Designing a minibinder against an HNH endonuclease

The surface this binder covers lies on an HNH endonuclease from Actinomycetota, or possibly one domain of it. It spans an alanine-rich helix, part of a second helix, and neighboring loops and strands, with charged side chains scattered among nonpolar ones. The 64-residue binder meets it with two helices and the loop between them. All structures and binding outcomes here come from computation, not measurement.

Target sequence: MGSQVRSRNGNARRKAVARLRAEGRPCWICEAFGRQSAIDYSLPARHPMSFECDELIPVSCGGSPTDPANLAATHRRCNEWRSNHSVEWVLARAAAARGAATARASTSRRWL

Starting binder: MSEEGIGSLLSRFLRLYYRVFRAVLREARRTGDTGVSEENVREVVPFFFRIIFYNFIRAARRKQ

Predicted structure:
């Protein structure tokens, strides 16, 4: 049950990640933050801007590491920054960043 | 008064949207992110729904 099950799950994970990578998505965290989100899929795996597979519901919280409905693309550095935090946490941080950007542009006439 | 198909679907979507919206706002307050307004949360919640819809569409397409 234990080690052989983990081996089969490891292959299933690799396959799910390869399928996700092939879709060529942008980094969802950078999209939420409103910054440049494209991923250069030619970058080596150790590069901070390389592709990394992210779980919408983290595995430590019971999220599937293989279900495509639970997977999204990120830059490696964004995935590391998120760690095992919830989507709500990420979106709250993105909202805070957008609020700071709005404050910097407070002289704009957006209320007009 | 039987617009239940359209009205019910819209009502369900709005409830889900509002629930996610409140959860993000609550999380921002819980983590001490000062300066987060409801407008800022309104800007980010749609990005989450775009991911959800994209994943759902991709899964549905593979089943065909």
């Amino acid at each position: 049950m234990g080690s052989q099950v983990r081996s089969r799950n490891g292959n299933a994970r690799r396959k799910a990640v390869a399928r996700l990578r092939a879709e060529g998505r942008p980094c969802w965290i950078c999209e939420a933050f409103g910054r440049q989100s494209a991923i250069d899929y030619s970058l080596p795996a150790r590069h901070p801007m390389s592709f990394e597979c992210d779980e919408l519901i983290p595995v430590s919280c019971g999220g599937s590491p293989t279900d495509p409905a639970n997977l999204a693309a990120t830059h490696r550095r964004c995935n590391e920054w998120r760690s095992n935090h919830s989507v709500e946490w990420v979106l709250a941080r993105a909202a805070a960043a957008r609020g700071a950007a709005t404050a910097r542009a407070s002289t704009s006439r957006r209320w007009l | 008064m039987s617009e239940e198909g359209i009205g019910s679907l819209l009502s369900r979507f709005l409830r889900l949207y509002y629930r996610v919206f409140r959860a993000v706002l609550r999380e921002a307050r819980r983590t001490g992110d000062t300066g987060v307004s409801e407008e800022n949360v309104r800007e980010v919640v749609p990005f989450f729904f775009r991911i959800i819809f994209y994943n759902f569409i991709r899964a549905a397409r593979r089943k065909q």

Each variant substitutes binder residues in the running best, which begins as the starting design, and is compared with it.

Q: Does Phe47Val undermine what the running best is predicted to do well against the target?

A: No, it builds on it. In the binder's second helix, phenylalanine lies against target Glu31, Ala32 and Arg98, while valine keeps only Glu31. The lost contacts do not explain the gain, though a compact nonpolar side chain may fit more easily. Val47 is carried forward.

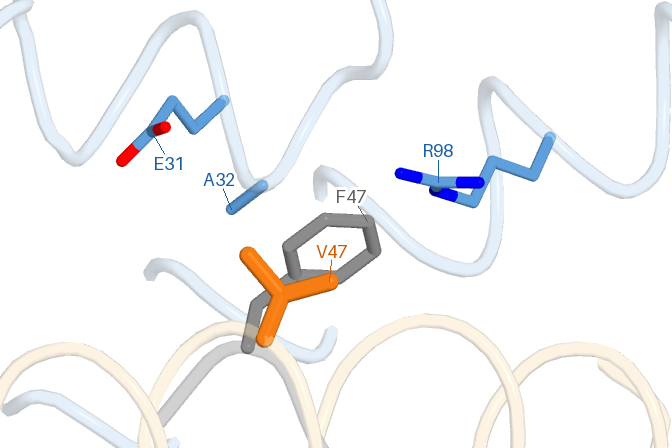
Phe47Val beside target Glu31, Ala32 and Arg98, with the old side chain gray, the new one orange and target residues blue. Each close-up shows one of several predicted models, with close polar atoms joined by dashes; the text counts only contacts that most of the models share.

Q: Is predicted binding better after Thr31Glu, or not?

A: Not better; about unchanged. This first-helix position trades a hydrogen bond to target Arg93 for a salt bridge with it, while binder Phe48 loses target Leu91. One polar link may be worth about as much as the other. Thr31 stays.

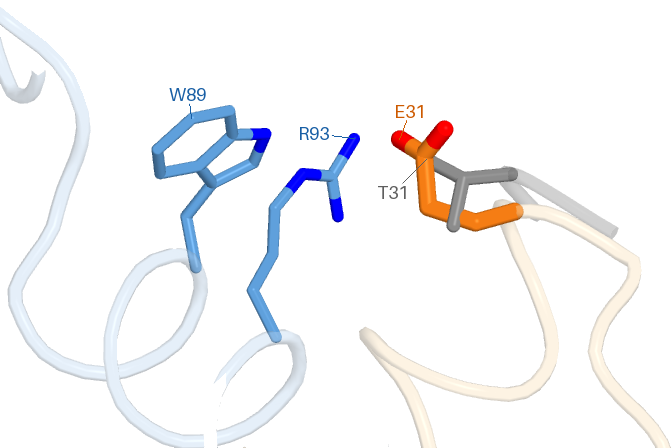
Thr31Glu with target Trp89 and Arg93.

Q: Any predicted binding benefit from Glu27Val + Asn40Asp?

A: None. The pair is a liability. In the first helix, Val27 keeps target Ala92 but exchanges Trp89 for Glu88 and Leu91, and binder Val24 loses Glu88 and Ala92. Asp40, in the second helix, still meets target Ala95. New contacts with target Ile57 and Asp67 evidently do not compensate, and this variant alone cannot assign blame.

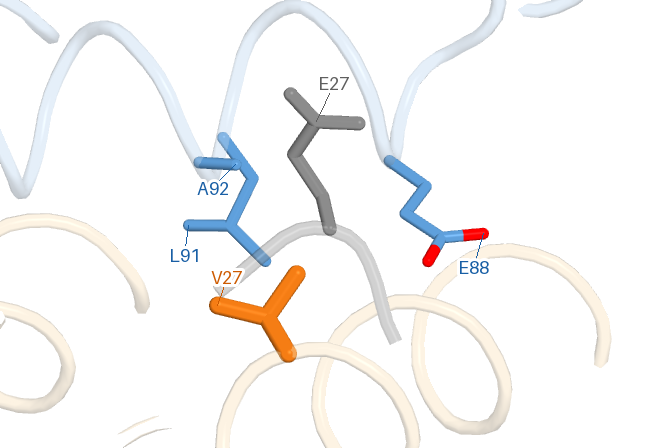
Glu27Val with target Glu88, Leu91 and Ala92, the old binder laid onto the new pose.

Q: Does the Val24Ile + Glu43Ala variant retain less predicted affinity than the running best?

A: No, it retains about the same. Ile24, in the first helix, holds target Leu91 and Ala92 but lets go of Glu88. Ala43, in the second, touches target Arg98 as glutamate did. Both seem tolerated, but neither is kept.

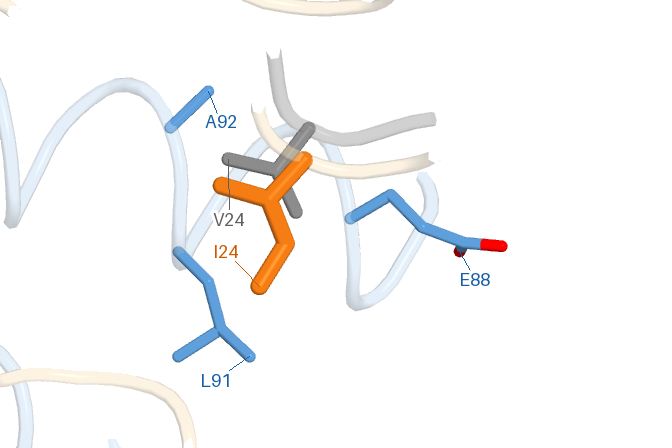
Val24Ile with target Glu88, Leu91 and Ala92.

Q: Is the Glu27Asp + Arg50Gln variant expected to bind less well than the running best?

A: No, about as well. The shorter Asp27 keeps target Ala92, loses Trp89 and forms a salt bridge with Arg93. In the second helix, Arg50 only grazes target Glu31, and glutamine finds no lasting partner. Gains and losses may cancel, and the running best stands.

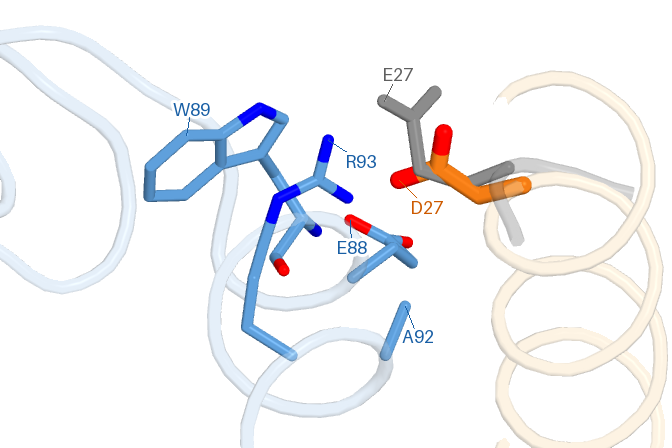
Glu27Asp with target Glu88, Trp89, Ala92 and Arg93.

Q: In predicted binding, is Val24Met an improvement or a regression over the running best?

A: A large regression. Valine nestles against target Glu88, Leu91 and Ala92, whereas with methionine the binder cannot be placed reliably, so no new contacts can be read. Since isoleucine is tolerated, the site may prefer a short, branched side chain to a long, flexible one.

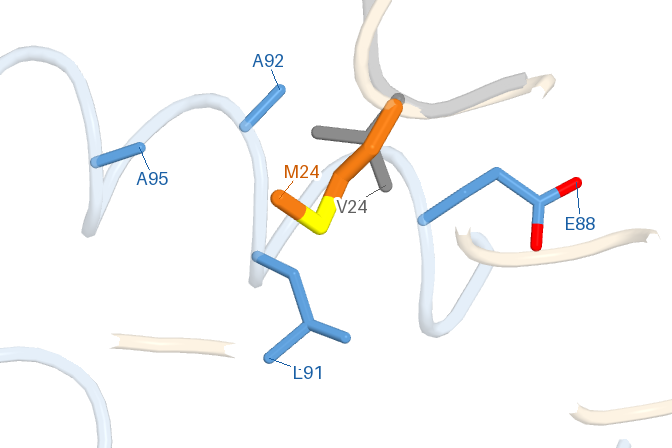
Val24Met with target Glu88, Leu91, Ala92 and Ala95.

Q: Does Val44Tyr undermine the running best's predicted hold on the target?

A: Yes, severely. From the second helix, valine contacts target Leu91, Ala94, Ala95 and Arg98, while tyrosine keeps only Ala95 and Arg98. The binder moves, pulling its Val24 off target Glu88 and Leu91 and its Glu27 off Trp89, although other first-helix residues take up some contacts. The ring is probably too large for this spot.

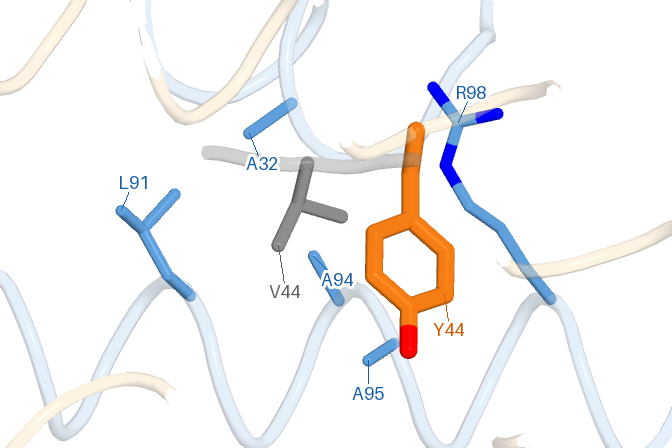
Val44Tyr with target Ala32, Leu91, Ala94, Ala95 and Arg98.

Q: Is modelled binding better after Glu27Tyr + Asn40Thr, or not?

A: It is worse. Tyr27 stays against target Trp89 but loses Ala92, while Thr40 keeps target Ala95 and adds Arg98. Pairing aromatic rings can be favorable, but it brings no net gain here, and the two substitutions' effects cannot be separated.

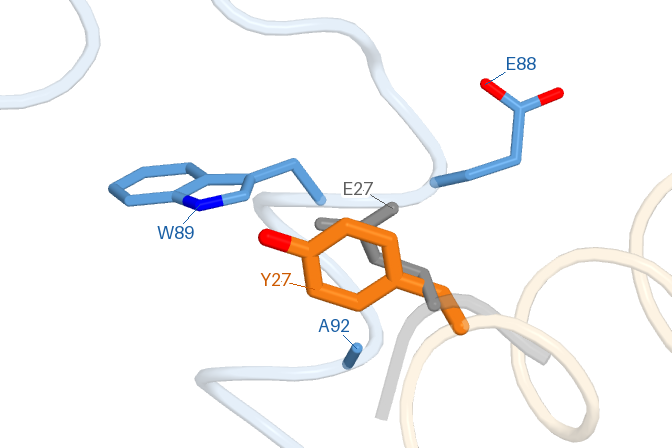
Glu27Tyr with target Glu88, Trp89 and Ala92.

Q: Any computed binding benefit from Thr34Glu + Val44Tyr?

A: None. It is a heavy liability. Loop position 34 has no stable target partner before or after. Tyr44 gains a hydrogen bond to the backbone of target Gly99, but again loses Leu91 and Ala94 as the binder repositions. Tyrosine alone does similar damage, so it is the likely cause.

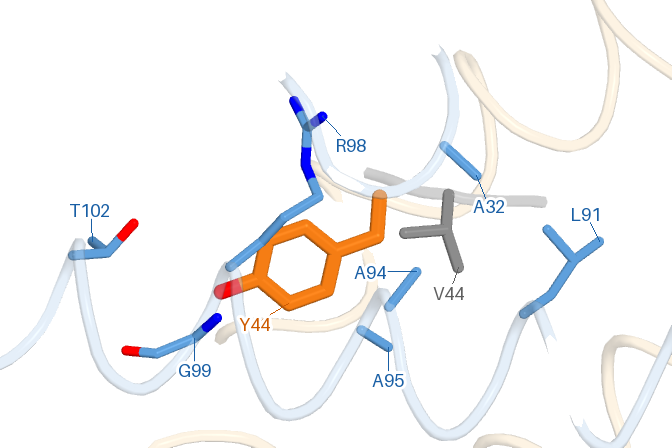
Val44Tyr with target residues including Leu91, Ala94, Ala95, Arg98 and Gly99.

Q: Does the Val47Leu + Asn55Asp variant retain less predicted affinity than the running best?

A: Yes, it retains less. Leu47 only brushes target Glu31 and Arg98. In the second helix, Asn55 touches target Ala69 and hydrogen-bonds to Arg25 and the Leu71 backbone, while aspartate keeps just a faint contact with Arg25. Aspartate lacks the amide's hydrogen-bond donor, which may matter, but either substitution could contribute.

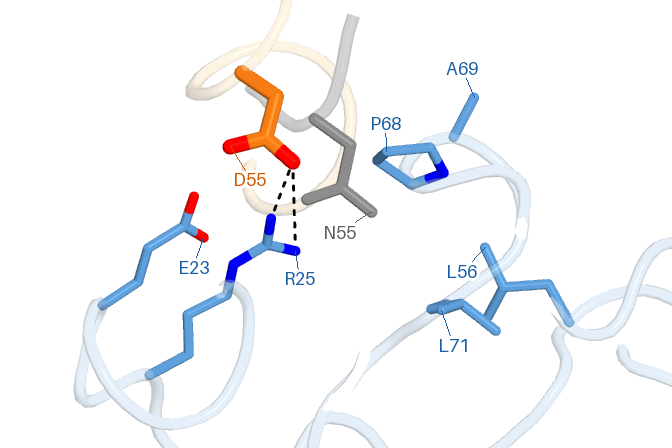
Asn55Asp with target residues including Arg25, Pro68, Ala69 and Leu71.

Q: Is the Val41Leu variant expected to bind less well than the running best?

A: Yes, less well. At this second-helix position, both side chains make only glancing contact with target Ala95. Elsewhere, binder Tyr54 even gains a hydrogen bond to target Glu23. The contacts do not explain the decline.

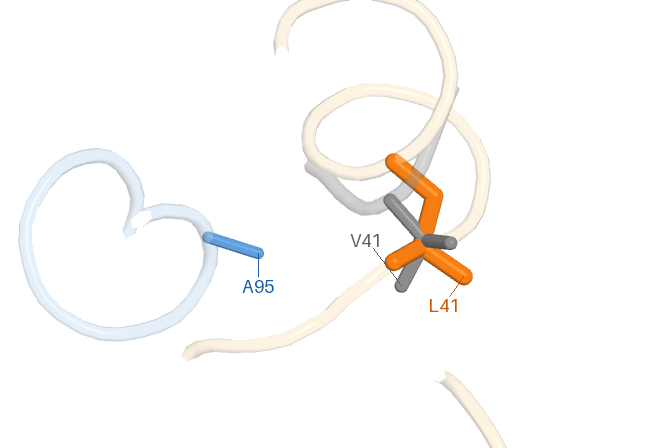
Val41Leu with target Ala95.

Q: In computed binding, is Glu27Lys + Ile51Gly an improvement or a regression?

A: A regression. Lys27 keeps target Trp89 and trades Ala92 for Glu88. In the second helix, Gly51 gives up isoleucine's contact with target Trp28 and makes a backbone hydrogen bond to Arg25. Glycine removes nonpolar surface and tends to loosen helices, a plausible cost, though the lysine may share responsibility.

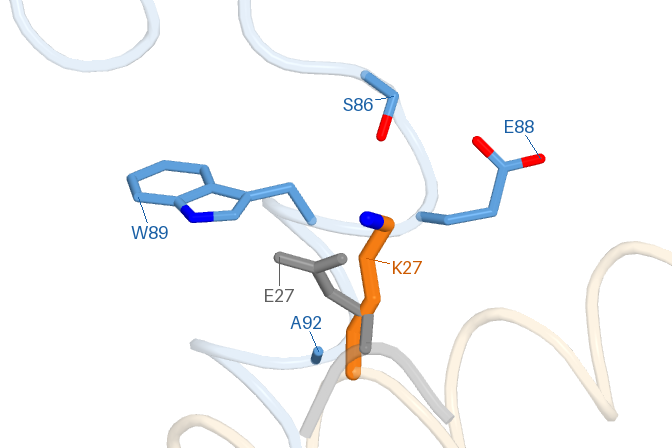
Glu27Lys with target Ser86, Glu88, Trp89 and Ala92.

Q: Does Val47Glu undermine the running best's modelled binding?

A: Yes, it does. Valine rests against target Glu31, whereas glutamate hardly reaches either Glu31 or Arg98. A longer, acidic side chain beside a target acid probably both fits poorly and is repelled.

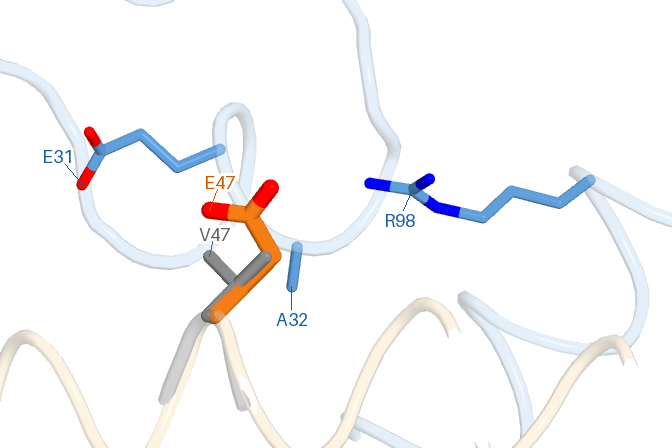
Val47Glu with target Glu31, Ala32 and Arg98.

Q: Is predicted binding better after Asn40Trp, or not?

A: It is far worse. Asparagine sits against target Ala95, but with tryptophan no dependable binding arrangement emerges. The bulky rings may not fit so close to the target helix, although there are no trustworthy contacts to confirm this.

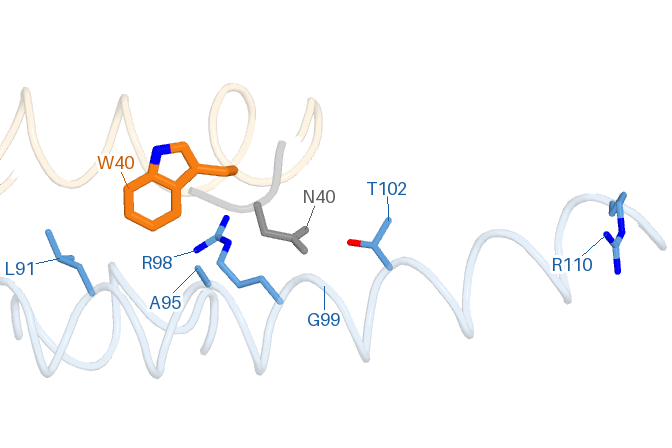
Asn40Trp with target residues including Leu91, Ala95, Arg98 and Gly99.

Q: Any predicted binding benefit from Tyr54His?

A: No clear benefit, no clear harm. Both rings lie against target Arg25 from the second helix, and binder Glu27 picks up a salt bridge with target Arg93. Either flat ring seems to serve, and Tyr54 stays.

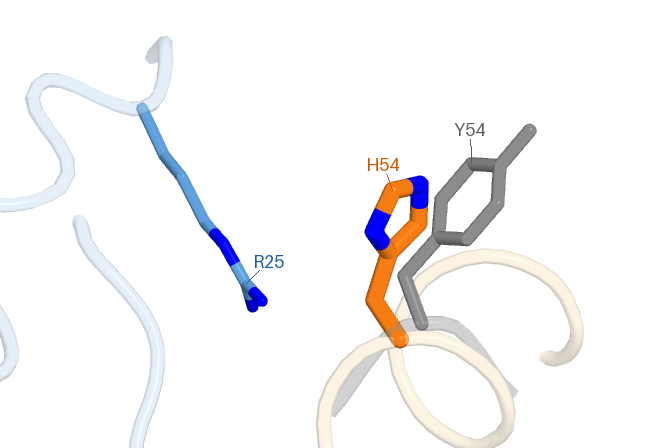
Tyr54His with target Arg25.

Q: Does the Arg58Ala + Ala59Glu variant retain less predicted affinity than the running best?

A: No, it holds more. Arg58, in the second helix, forms a salt bridge with target Glu23 but also sits near the positive Arg19 and Arg25. Alanine only skims Glu23 and Arg25, and position 59 has no persistent contact either way. Binder Val47 gains target Trp28 and Ile51 gains Ala72, while Phe48 loses Leu91. Relief of repulsion may outweigh the lost bridge, though neither substitution is tested alone. Both are carried forward.

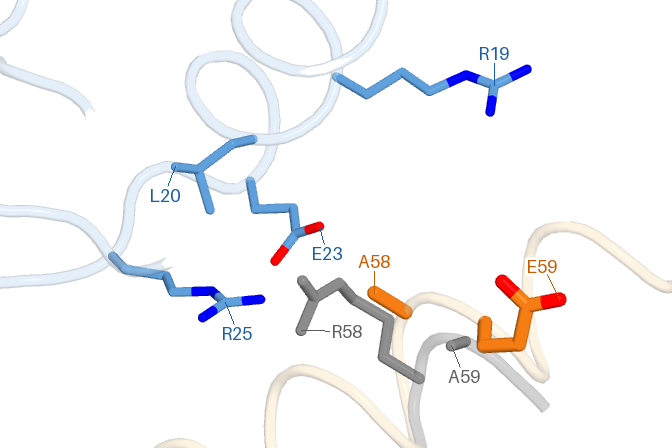
Arg58Ala + Ala59Glu with target Arg19, Leu20, Glu23 and Arg25.

Q: Is the Glu43Ala variant expected to bind less well than the new running best?

A: No, about as well. Alanine touches target Arg98 just as glutamate does, suggesting that the charge adds little here. Glu43 stays.

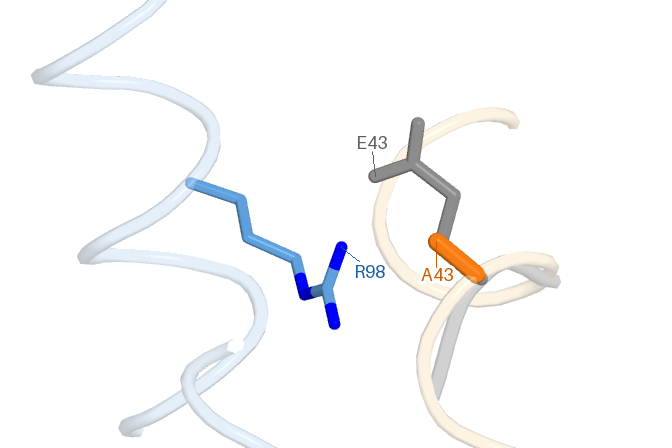
Glu43Ala with target Arg98.

Q: In predicted binding, is Val47Asp + Arg62Thr an improvement or a regression?

A: A large regression. Asp47 forms a salt bridge with target Arg98 but abandons Trp28, Glu31 and Ala32. Thr62, near the second helix's end, removes a positive charge beside target Arg19 and touches it only lightly. Binder Ile51 loses target Leu56 and Ala72, while Phe48 gains Trp28 and Leu91. The glutamate result makes an acid at 47 suspect, but Thr62 may contribute.

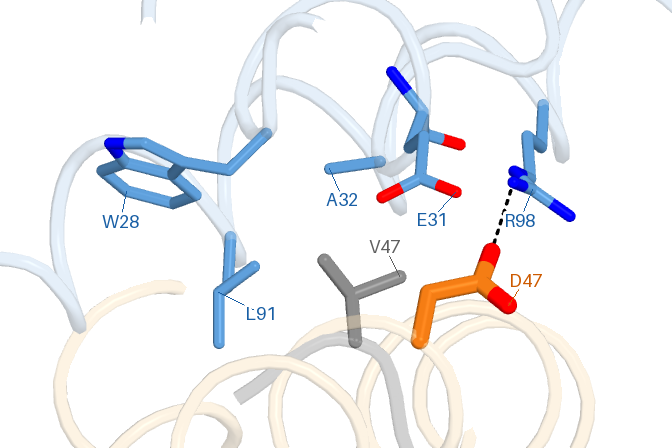
Val47Asp with target Trp28, Glu31, Ala32, Leu91 and Arg98.

Q: Does Asn40Asp undermine the running best's predicted binding?

A: No, it keeps pace. The similarly sized aspartate still meets target Ala95, and binder Glu43 gains a salt bridge with target Arg98. This hints that Glu27Val drove the earlier pair's decline, although the running best has since changed. Asn40 stays.

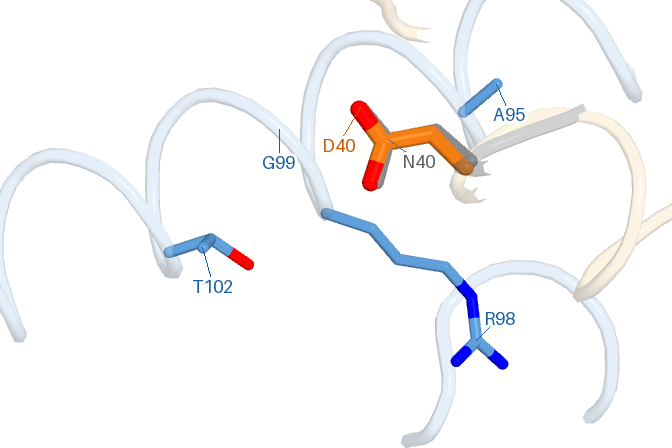
Asn40Asp with target Ala95, Arg98, Gly99 and Thr102.

The best design overall carries Phe47Val + Arg58Ala + Ala59Glu. It is predicted to bind far better than the starting design, with a confidently modelled interface.

Final binder: MSEEGIGSLLSRFLRLYYRVFRAVLREARRTGDTGVSEENVREVVPVFFRIIFYNFIAEARRKQ

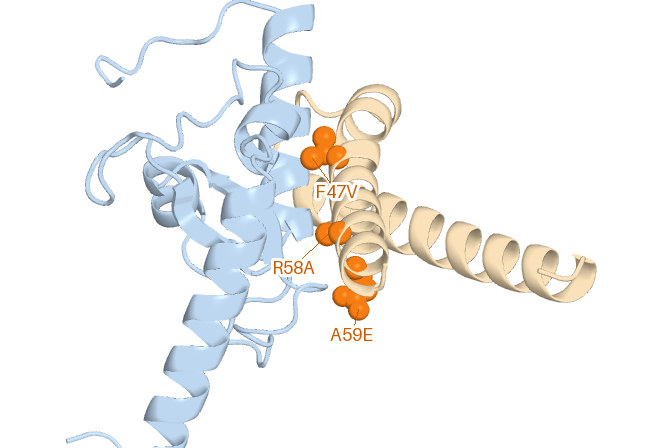
The whole final complex, with the target pale blue, the binder pale orange and side chains that differ from the start as orange spheres.

The predictions favor compact, branched, nonpolar side chains at the heart of this interface. Binder Val24 and Val44 cover the target helix around Leu91, with isoleucine apparently acceptable at 24, while Val47 and Ile51 sit against target Trp28 and its neighbors. Around them, the models support an acid at 27, a small residue at 40, a flat ring at 54, and Asn55 hydrogen-bonding to target Arg25 and nearby backbone. Near target Arg19 and Arg25, they prefer Ala58 with Glu59 to the original, more positive pair.

The predictions argue against methionine at 24, tryptophan at 40, leucine at 41, tyrosine at 44 and an acid at 47. Glycine at 51 and aspartate at 55 are also doubtful, though seen only in combinations. Added salt bridges bring no reliable predicted gain, and appear to be a poor trade for a close nonpolar fit.